Q: How does a binder grip a site made mostly of β-strands, where greasy side chains lie among small polar ones and backbone groups that need hydrogen-bond partners? The target is a DUF3862 domain-containing protein from Paenibacillus, possibly just one domain of it, and the binder is a nanobody.

Target: MESPSGNTGSAEKVEITKEKYDKINNGMTYKEIIKIVGGKGETITETGEEGSDLHGIGVMYRGKGEVGASATFIFVGDKLQAKSQFGLQ

Starting nanobody: QVQLQESGGGLVQAGGSLRLSCAVSGITSNIDDAYWYRQAPGKQRELVAIIFSNGLRLYADSAKGRFTISRDNTKNTVYLQMDNLKPEDTAVYYCNASDRRKNYWGQGTQVTVSS

Computed backbone of the complex, before any changes:
Amino acid sequence: MESPSGNTGSAEKVEITKEKYDKINNGMTYKEIIKIVGGKGETITETGEEGSDLHGIGVMYRGKGEVGASATFIFVGDKLQAKSQFGLQ
Amino acid sequence: QVQLQESGGGLVQAGGSLRLSCAVSGITSNIDDAYWYRQAPGKQRELVAIIFSNGLRLYADSAKGRFTISRDNTKNTVYLQMDNLKPEDTAVYYCNASDRRKNYWGQGTQVTVSS
């Protein structure tokens, strides 16, 4: 049985690996990160007006690796400004 | 080797305040961004606050209006002032600091808020 191509936007339960995390750099948009990881993360914080240069959004992904592994990405003005991870492999 | 040491946790009554500190040592350049996270038993580690190198601060919805993140670059120390504490704030609090795209974690400090 052939598996469907499990690409961008096809699965709601997306997990990030350390390899994918390392490909994500400041200045990327959330759309670009979605393509790398294979889906949206969970929005954990949002402030300011959408579309403004002061709009801040924090997104979390569950990760592969240790129990509770995760990555967090913080965007300001639609651009990644900070990232962190715990336990990814 | 970079090390982060949290302090200032403890037991406090609901409505009370605590100030957490995170001393960063062994860093070869300035701290870029600094974070506070928390983790209650059985839960995912969640962001509480971030302070960027340019001084911009963002807070999780659960912390807005009650918590303040700050930093003192001369001491390589990050702070979390927690006011009007609630029992649901009970967790181990972790600081995280980035240095040239690497993130470092502390060992955590327990905060317990009694009703």
């Amino acid at each position: 049985m052939e598996s469907p191509s499990g690409n961008t936007g096809s699965a709601e339960k997306v997990e990030i690996t350390k390899e994918k995390y390392d490909k994500i750099n400041n200045g990327m948009t959330y759309k670009e990160i979605i393509k790398i990881v294979g889906g949206k993360g969970e929005t954990i914080t949002e402030t300011g007006e959408e579309g403004s240069d002061l709009h801040g959004i924090g997104v979390m992904y569950r990760g592969k690796g240790e129990v509770g592994a995760s990555a967090t990405f913080i965007f300001v003005g639609d651009k990644l400004q900070a990232k962190s991870q715990f336990g990814l492999q | 080797q970079v090390q982060l040491q949290e302090s200032g946790g403890g037991l406090v009554q609901a409505g009370g305040s605590l100030r957490l500190s995170c001393a960063v040592s062994g860093i070869t350049s300035n701290i870029d961004d600094a974070y506070w996270y928390r983790q209650a038993p059985g839960k995912q580690r969640e962001l509480v606050a971030i302070i960027f190198s340019n001084g911009l601060r963002l807070y999780a919805d659960s912390a807005k209006g009650r918590f303040t993140i700050s930093r003192d670059n001369t001491k390589n120390t990050v702070y979390l002032q927690m006011d009007n504490l609630k029992p649901e704030d009970t967790a181990v609090y972790y600081c995280n600091a980035s240095d040239r795209r690497k993130n470092y974690w502390g060992q955590g400090t327990q905060v317990t808020v009694s009703s």

A: It has to match each patch in both shape and polarity. Here the nanobody's CDR2 covers the target's Ile74 and Val76, while CDR1, CDR3 and the framework meet the strand around Ser84. Numbering runs sequentially along each chain, without an antibody scheme. All structures and binding effects here are computed predictions, not measurements.

Q: What happens with F52W and L58V, both in CDR2?

A: Predicted binding is reduced. The binder's Phe52 rests against the target's Ile74, Val76, Gln81 and Ala82, while its Leu58 only grazes the surface. Tryptophan adds bulk and valine shortens the reach, but the mutant has no reliable placement to show which matters.

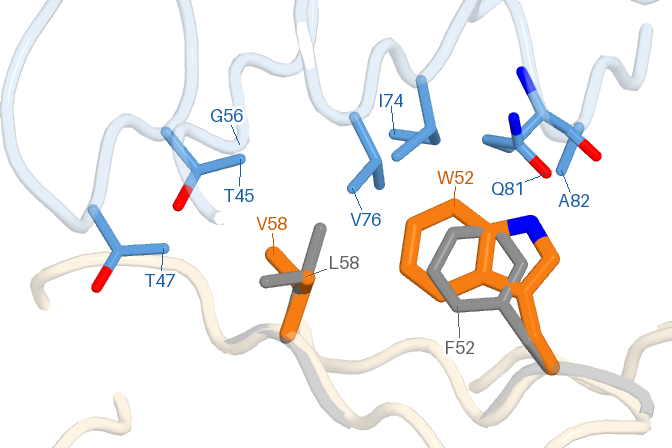
F52W and L58V overlaid on the earlier pose, with old side chains gray, new ones orange and target residues, including Ile74 and Val76, blue. Dashes in these pictures mark polar contacts in a single prediction; the text follows the consensus of the predictions, so the two can differ.

Q: And F52W with D33Q and N103S?

A: This mutant also comes out behind the start in the prediction. The binder's Asp33, in CDR1, brushes the target's Gln81, and its Asn103, in CDR3, lies against Ser84. The new contacts are uncertain, though the recurring tryptophan is a suspect.

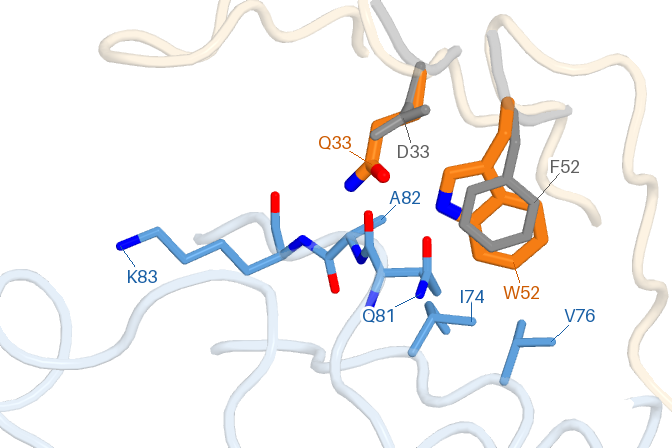
F52W and D33Q on the earlier pose, near the target's Gln81 and Ala82.

Q: What about D33Q, F52Y and N96D?

A: The mutant is less likely to bind, by the model. Tyrosine brings a hydroxyl to a largely greasy patch, and N96D puts a charge near the target's Ser84. Either could be costly to bury, but no dependable arrangement emerges.

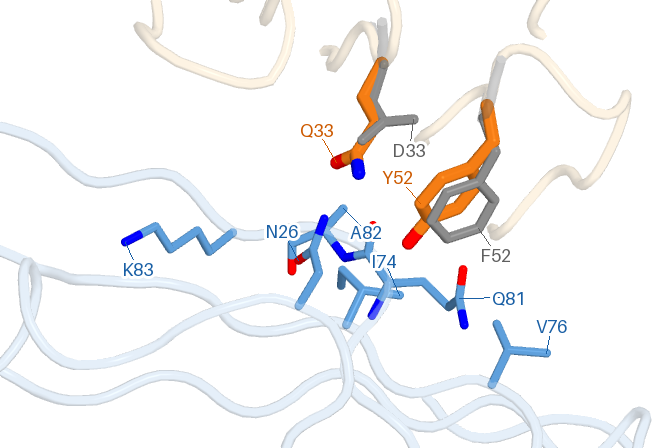
F52Y and D33Q on the earlier pose, near the target's Ile74 and Gln81.

Q: Suppose F52Y is paired with D33K?

A: It is inferior by the score. Lysine reverses the binder's charge beside the target's Gln81 and Ala82, and the docking is again unsettled, so the two swaps cannot be judged separately.

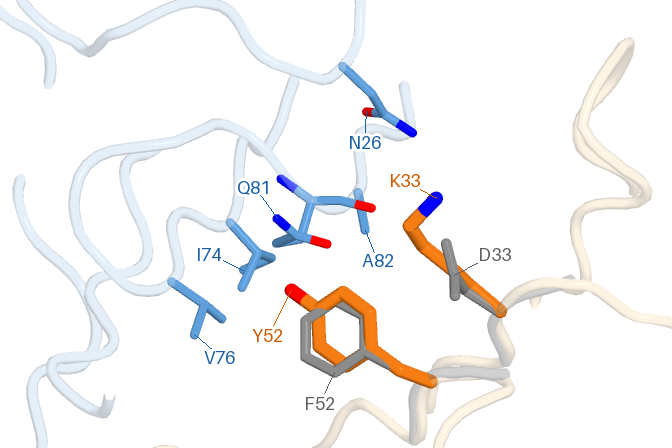
F52Y and D33K on the earlier pose, beside the target's Gln81 and Ala82.

Q: How do F52Y and L56Y fare?

A: Together they are predicted to diminish binding. The binder's Leu56 originally leans on the target's Val76. Two tyrosines might crowd this part of CDR2, though the model cannot place the mutant firmly enough to tell.

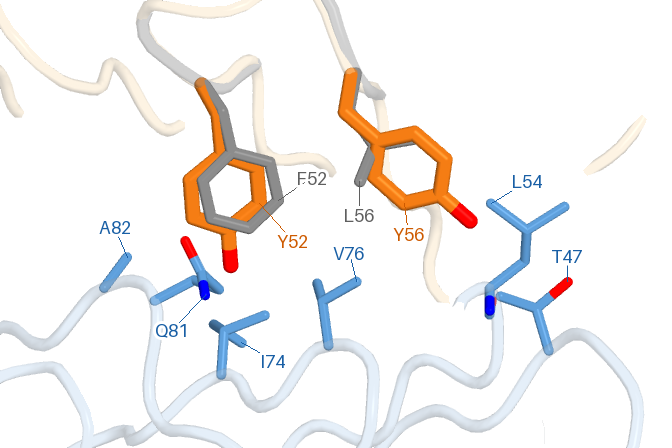
F52Y and L56Y on the earlier pose, around the target's Val76.

Q: What do K102G and N103F do in CDR3?

A: Predicted binding is reduced. The binder's Lys102 has no lasting contact to lose, but N103F replaces a small amide beside the target's Ser84 with a large nonpolar ring. That may be a mismatch; the resulting geometry is uncertain.

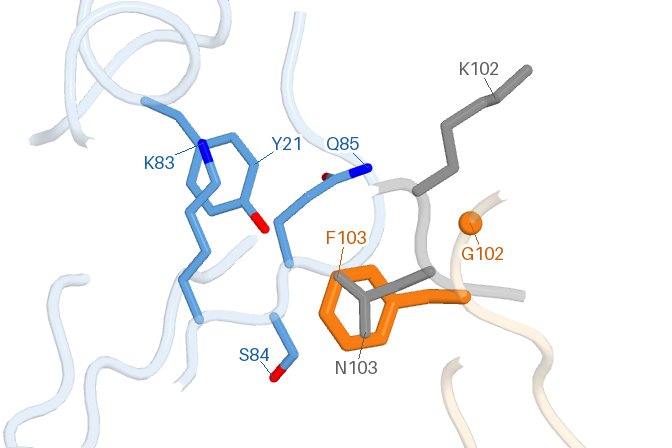
N103F and K102G near the target's Ser84 and Gln85.

Q: How about I50V, R101I and N103I?

A: They come out behind in the prediction, with no trustworthy pose. Valine trims the binder's Ile50, which touches the target's Ile74, and isoleucine again removes the amide near Ser84. The binder's Arg101 has no regular partner to begin with.

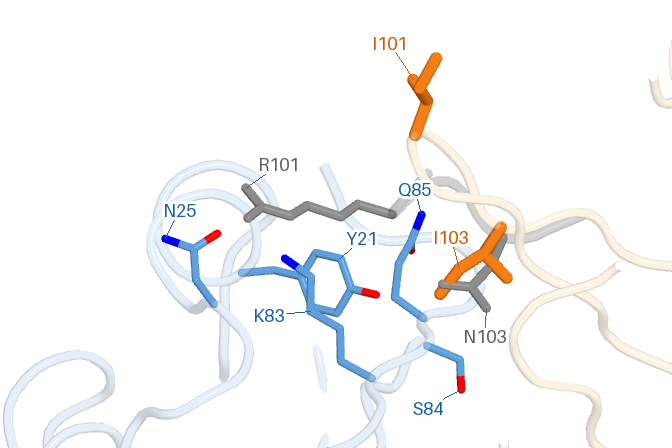
N103I and R101I on the earlier pose, near the target's Tyr21 and Ser84.

Q: And S98A together with K102G and N103F?

A: This mutant is also less likely to bind than the start, by the model. The binder's Ser98 makes no stable contact, and removing its hydroxyl does not rescue the other two swaps or settle the docking.

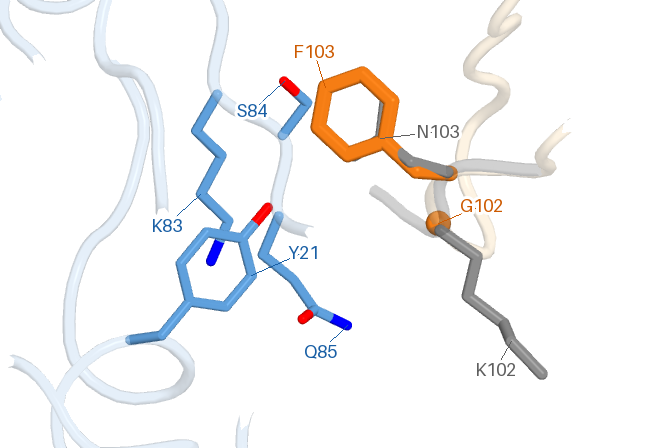
N103F and K102G on the earlier pose, by the target's Lys83 and Ser84.

Q: What comes of F52L with L56Y?

A: Predicted binding is greatly improved, making this the best design so far. The binder's Leu52 keeps only the contact with the target's Gln81. Its Tyr56 still covers Val76, but also touches the target's Leu54 and hydrogen-bonds to the backbone of Leu54 and Gly56. Elsewhere, the binder's Leu58 settles against Thr45 and Gly56, and its Gln44 bonds to the Gly68 backbone.

The F52Y and L56Y mutant differs only at position 52, so leucine beats tyrosine there in this setting. Perhaps the smaller side chain lets the loop seat more closely.

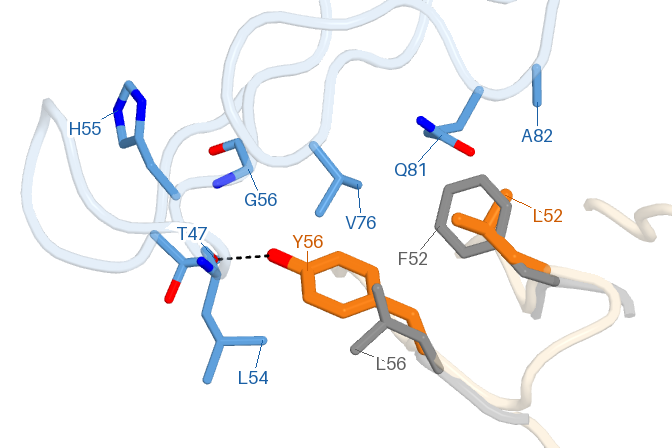
F52L and L56Y with the target's Leu54, Gly56, Val76 and Gln81.

Q: Building on that, what do D33N, N54S and K102E do?

A: They are predicted to boost binding, and all three carry into the new best design so far. The binder's Asn33 retains the aspartate's contact with the target's Ala82 and adds a hydrogen bond to the Gln81 backbone. An amide can donate to a carbonyl, which a carboxylate cannot. That is a plausible cause, since the binder's positions 54 and 102 stay out of steady contact, but it is not isolated.

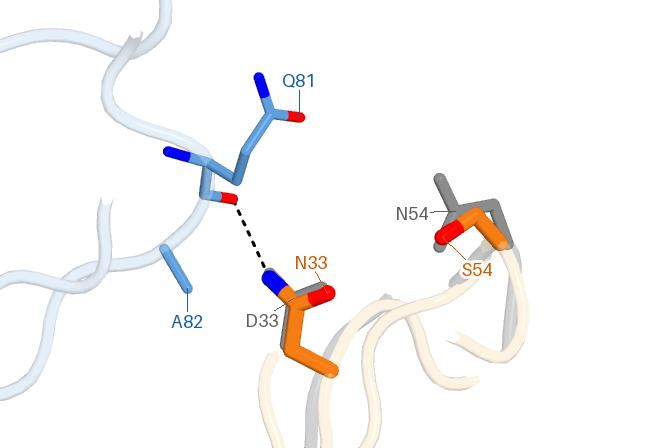
D33N and N54S, with the target's Gln81 and Ala82.

Q: What about Y56R, S98N and R101G?

A: The mutant is superior by the score and becomes the best design so far. The binder's Arg56 keeps the bond to the target's Leu54 backbone, but gives up tyrosine's packing and its bond to Gly56. Asn98 reaches the target's Lys83 backbone, where serine had no partner, and position 101 stays free.

Nearby, the binder's Asn96 gains a bond to Ser84, its Asn103 bonds to the Gln85 backbone, and its Trp105 lies against Gln85. This network probably outweighs the losses, which include some packing by the binder's Gln44 and Leu58.

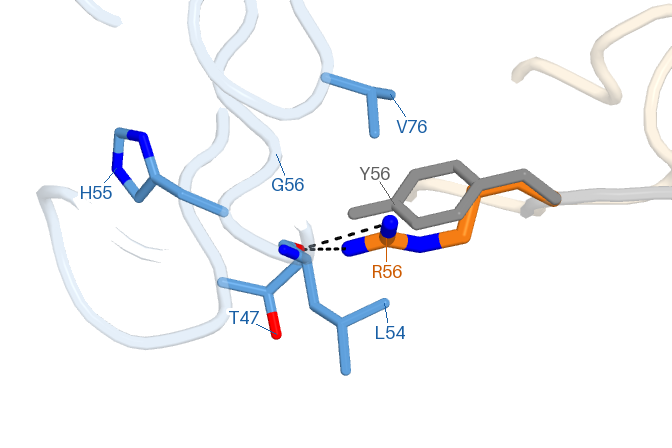
Y56R beside the target's Leu54, Gly56 and Val76.

Q: How does that design take Y35E, L52K and N98E?

A: Predicted binding is sharply reduced. The binder's Tyr35 covers the target's Ala82 and Ser84 and, like Asn98, bonds to the Lys83 backbone, while its Leu52 now touches Ile74 and Gln81. Charges at all three positions probably disrupt both packing and bonding, and no credible pose remains.

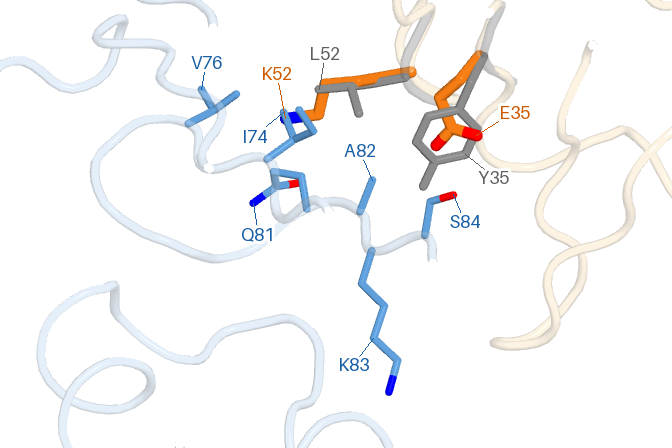
L52K and Y35E on the earlier pose, near the target's Ile74, Ala82 and Ser84.

Q: And R56W, Y59N and N98D?

A: They come out far behind in the prediction. The binder's Trp56 spreads over the target's Thr47, Gly56 and Val76 but loses the Leu54 bond. Asp98 only skims Lys83, and the binder's Asn103 loses its bond to Gln85. Position 59 still bonds to the target's Thr45 through its own backbone. The added packing apparently cannot replace the lost hydrogen bonds.

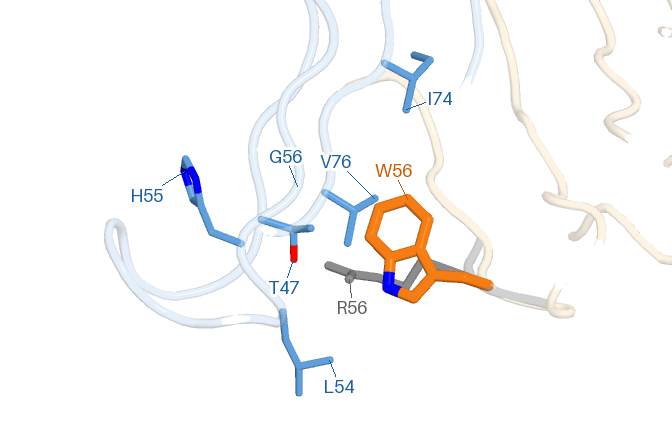
R56W against the target's Thr47, Gly56 and Val76.

Q: What is the effect of L52A, L58Q and Y59R?

A: The mutant is much less likely to bind, by the model. Alanine removes most of the side chain that meets the target's Ile74, and glutamine makes the contact with Thr47 and Gly56 polar. CDR2 may lose its nonpolar footing, though the placement is too doubtful to confirm that.

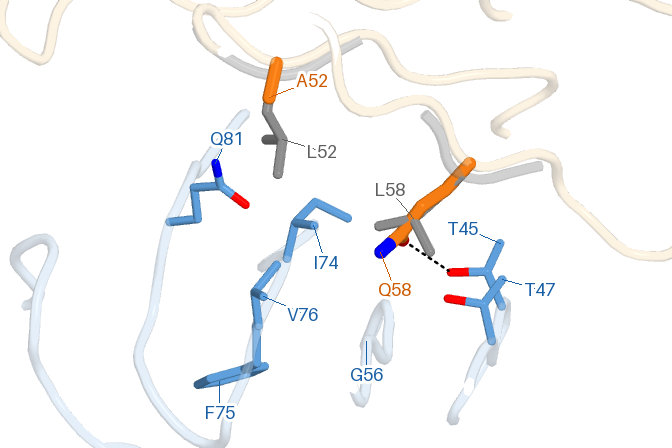
L58Q and L52A near the target's Thr47, Gly56 and Ile74.

Q: What about I50E with N98S?

A: It is far inferior by the score, with no convincing pose. Glutamate puts a charge where the binder meets the target's greasy Ile74, and serine is probably too short to keep the Lys83 bond. Either could be responsible.

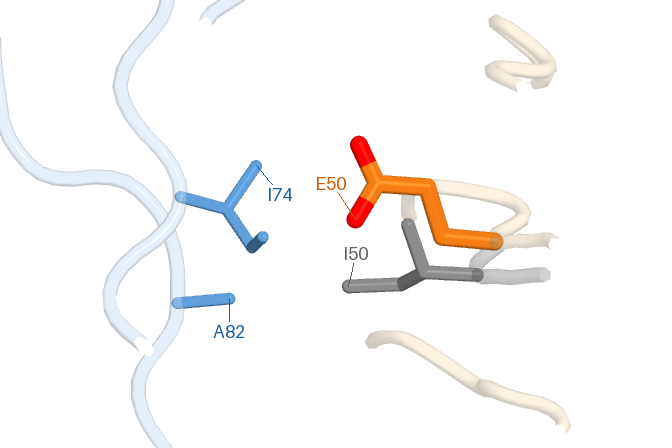
I50E beside the target's Ile74 and Ala82.

Q: How do Y59P and N98F compare?

A: They are predicted to diminish binding substantially. The binder's Phe98 touches the target's Lys83 but cannot hydrogen-bond through its ring. Pro59 keeps the backbone bond to Thr45, yet its surroundings shift: the binder's Lys64 loses Glu46, while its Asp61 gains Ile44 and its Arg56 gains Thr47. Those gains evidently do not compensate.

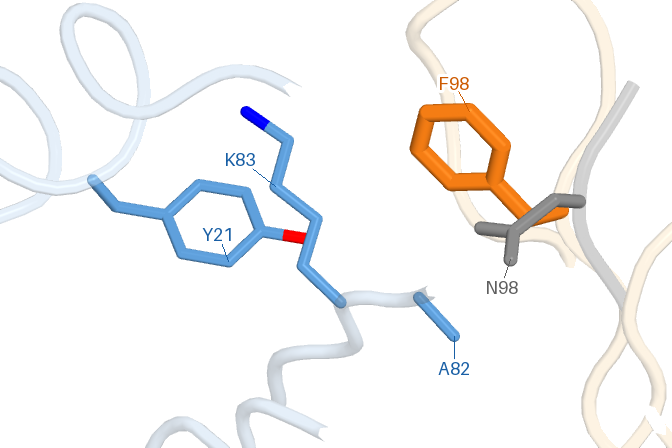
N98F near the target's Tyr21 and Lys83.

Q: Suppose the swaps are L52F, Y59R and N103G?

A: Predicted binding is greatly reduced. The binder's Phe52 regains the target's Val76 and Ala82, and Arg59 keeps the backbone bond to Thr45. Glycine, however, erases Asn103's bonds to the target's Ser84 and Gln85. That is the clearest loss, although the other swaps may contribute.

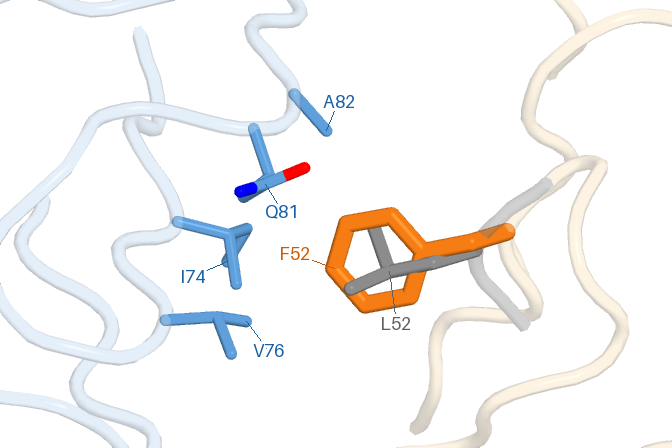
L52F among the target's Ile74, Val76, Gln81 and Ala82.

Q: And Y35N, Y59H and N98D?

A: This mutant falls well behind in the prediction. The binder's Asn35 and Asp98 both lose hold of the target, and its Asn33 and Asn96 drop their hydrogen bonds too. His59 keeps its backbone bond, and the framework gains contacts at the target's Gly68 and Ala69. Tyr35 and Asn98 may therefore brace the surrounding network.

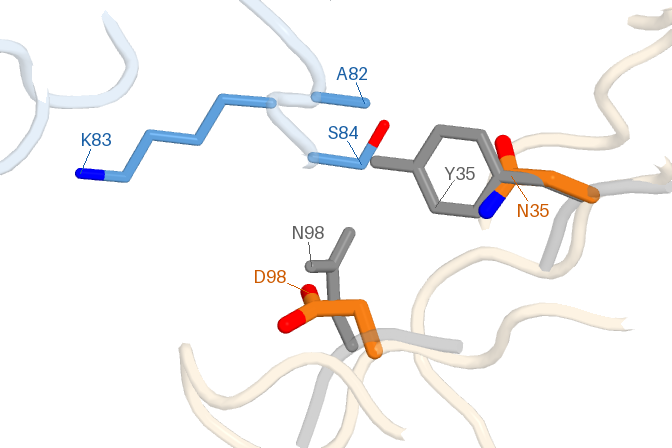
Y35N and N98D by the target's Ala82, Lys83 and Ser84.

Q: What happens with R56F and N103D?

A: The mutant is less likely to bind, by the model. The binder's Phe56 covers the target's Thr47, Leu54, Gly56 and Val76 but forfeits the backbone bond. Asp103 bonds to the target's Tyr21 instead of Ser84 and Gln85, and the binder's Trp105 loses its packing against Gln85. Again, extra nonpolar contact seems a poor trade for those bonds.

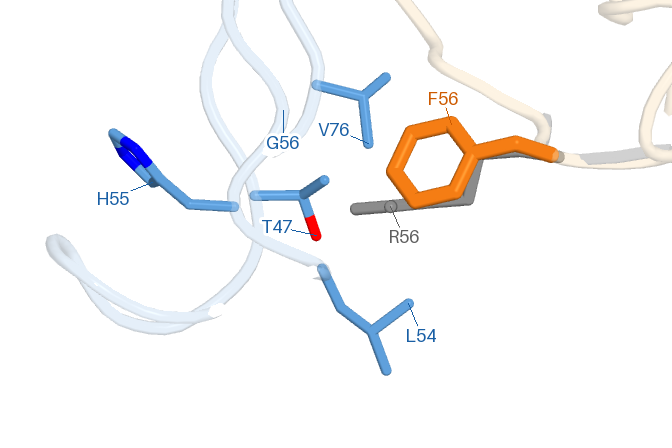
R56F against the target's Thr47, Leu54, Gly56 and Val76.

Q: Which design is best overall?

A: The one reached with Y56R, S98N and R101G. Relative to the start it carries D33N, F52L, N54S, L56R, S98N, R101G and K102E. Its predicted binding is greatly improved, and its interface is modelled with confidence.

Final nanobody: QVQLQESGGGLVQAGGSLRLSCAVSGITSNIDNAYWYRQAPGKQRELVAIILSSGRRLYADSAKGRFTISRDNTKNTVYLQMDNLKPEDTAVYYCNANDRGENYWGQGTQVTVSS

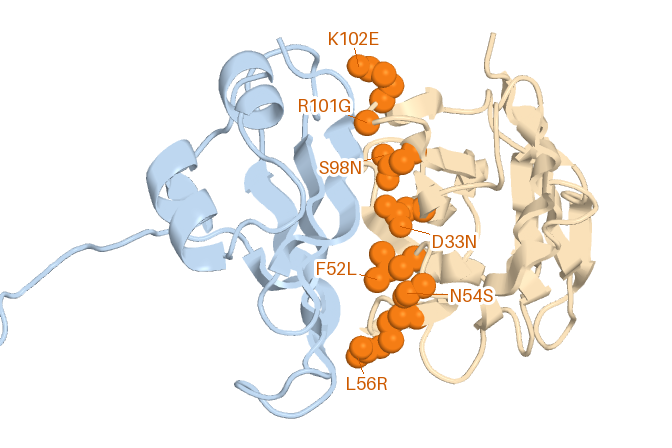
The whole final complex, with the target pale blue, the binder pale orange and side chains that differ from the start as orange spheres.

Q: So what does this target want from a binder?

A: The predictions favor neutral hydrogen-bonding side chains along the target's strand from Gln81 to Gln85, supplied by the binder's Asn33, Tyr35, Asn96, Asn98 and Asn103. They favor medium-sized nonpolar ones at binder positions 50, 52 and 58, over the target's Ile74, Thr47 and Gly56, and a donor at 56, arginine or tyrosine, that reaches the Leu54 backbone. The framework supports these, with Tyr37 bonding to the target's Thr72 and Ser84, Leu47 against Ile44, and Arg45 and Trp105 against Phe86.

They disfavor tryptophan or tyrosine at binder position 52, charges against the target's Ile74, and replacing Tyr35, Asn98 or Asn103. Every mutant that changes Tyr59 also falls behind, even when its backbone bond survives. Because the swaps come in groups, the evidence is stronger for this overall pattern than for any single position.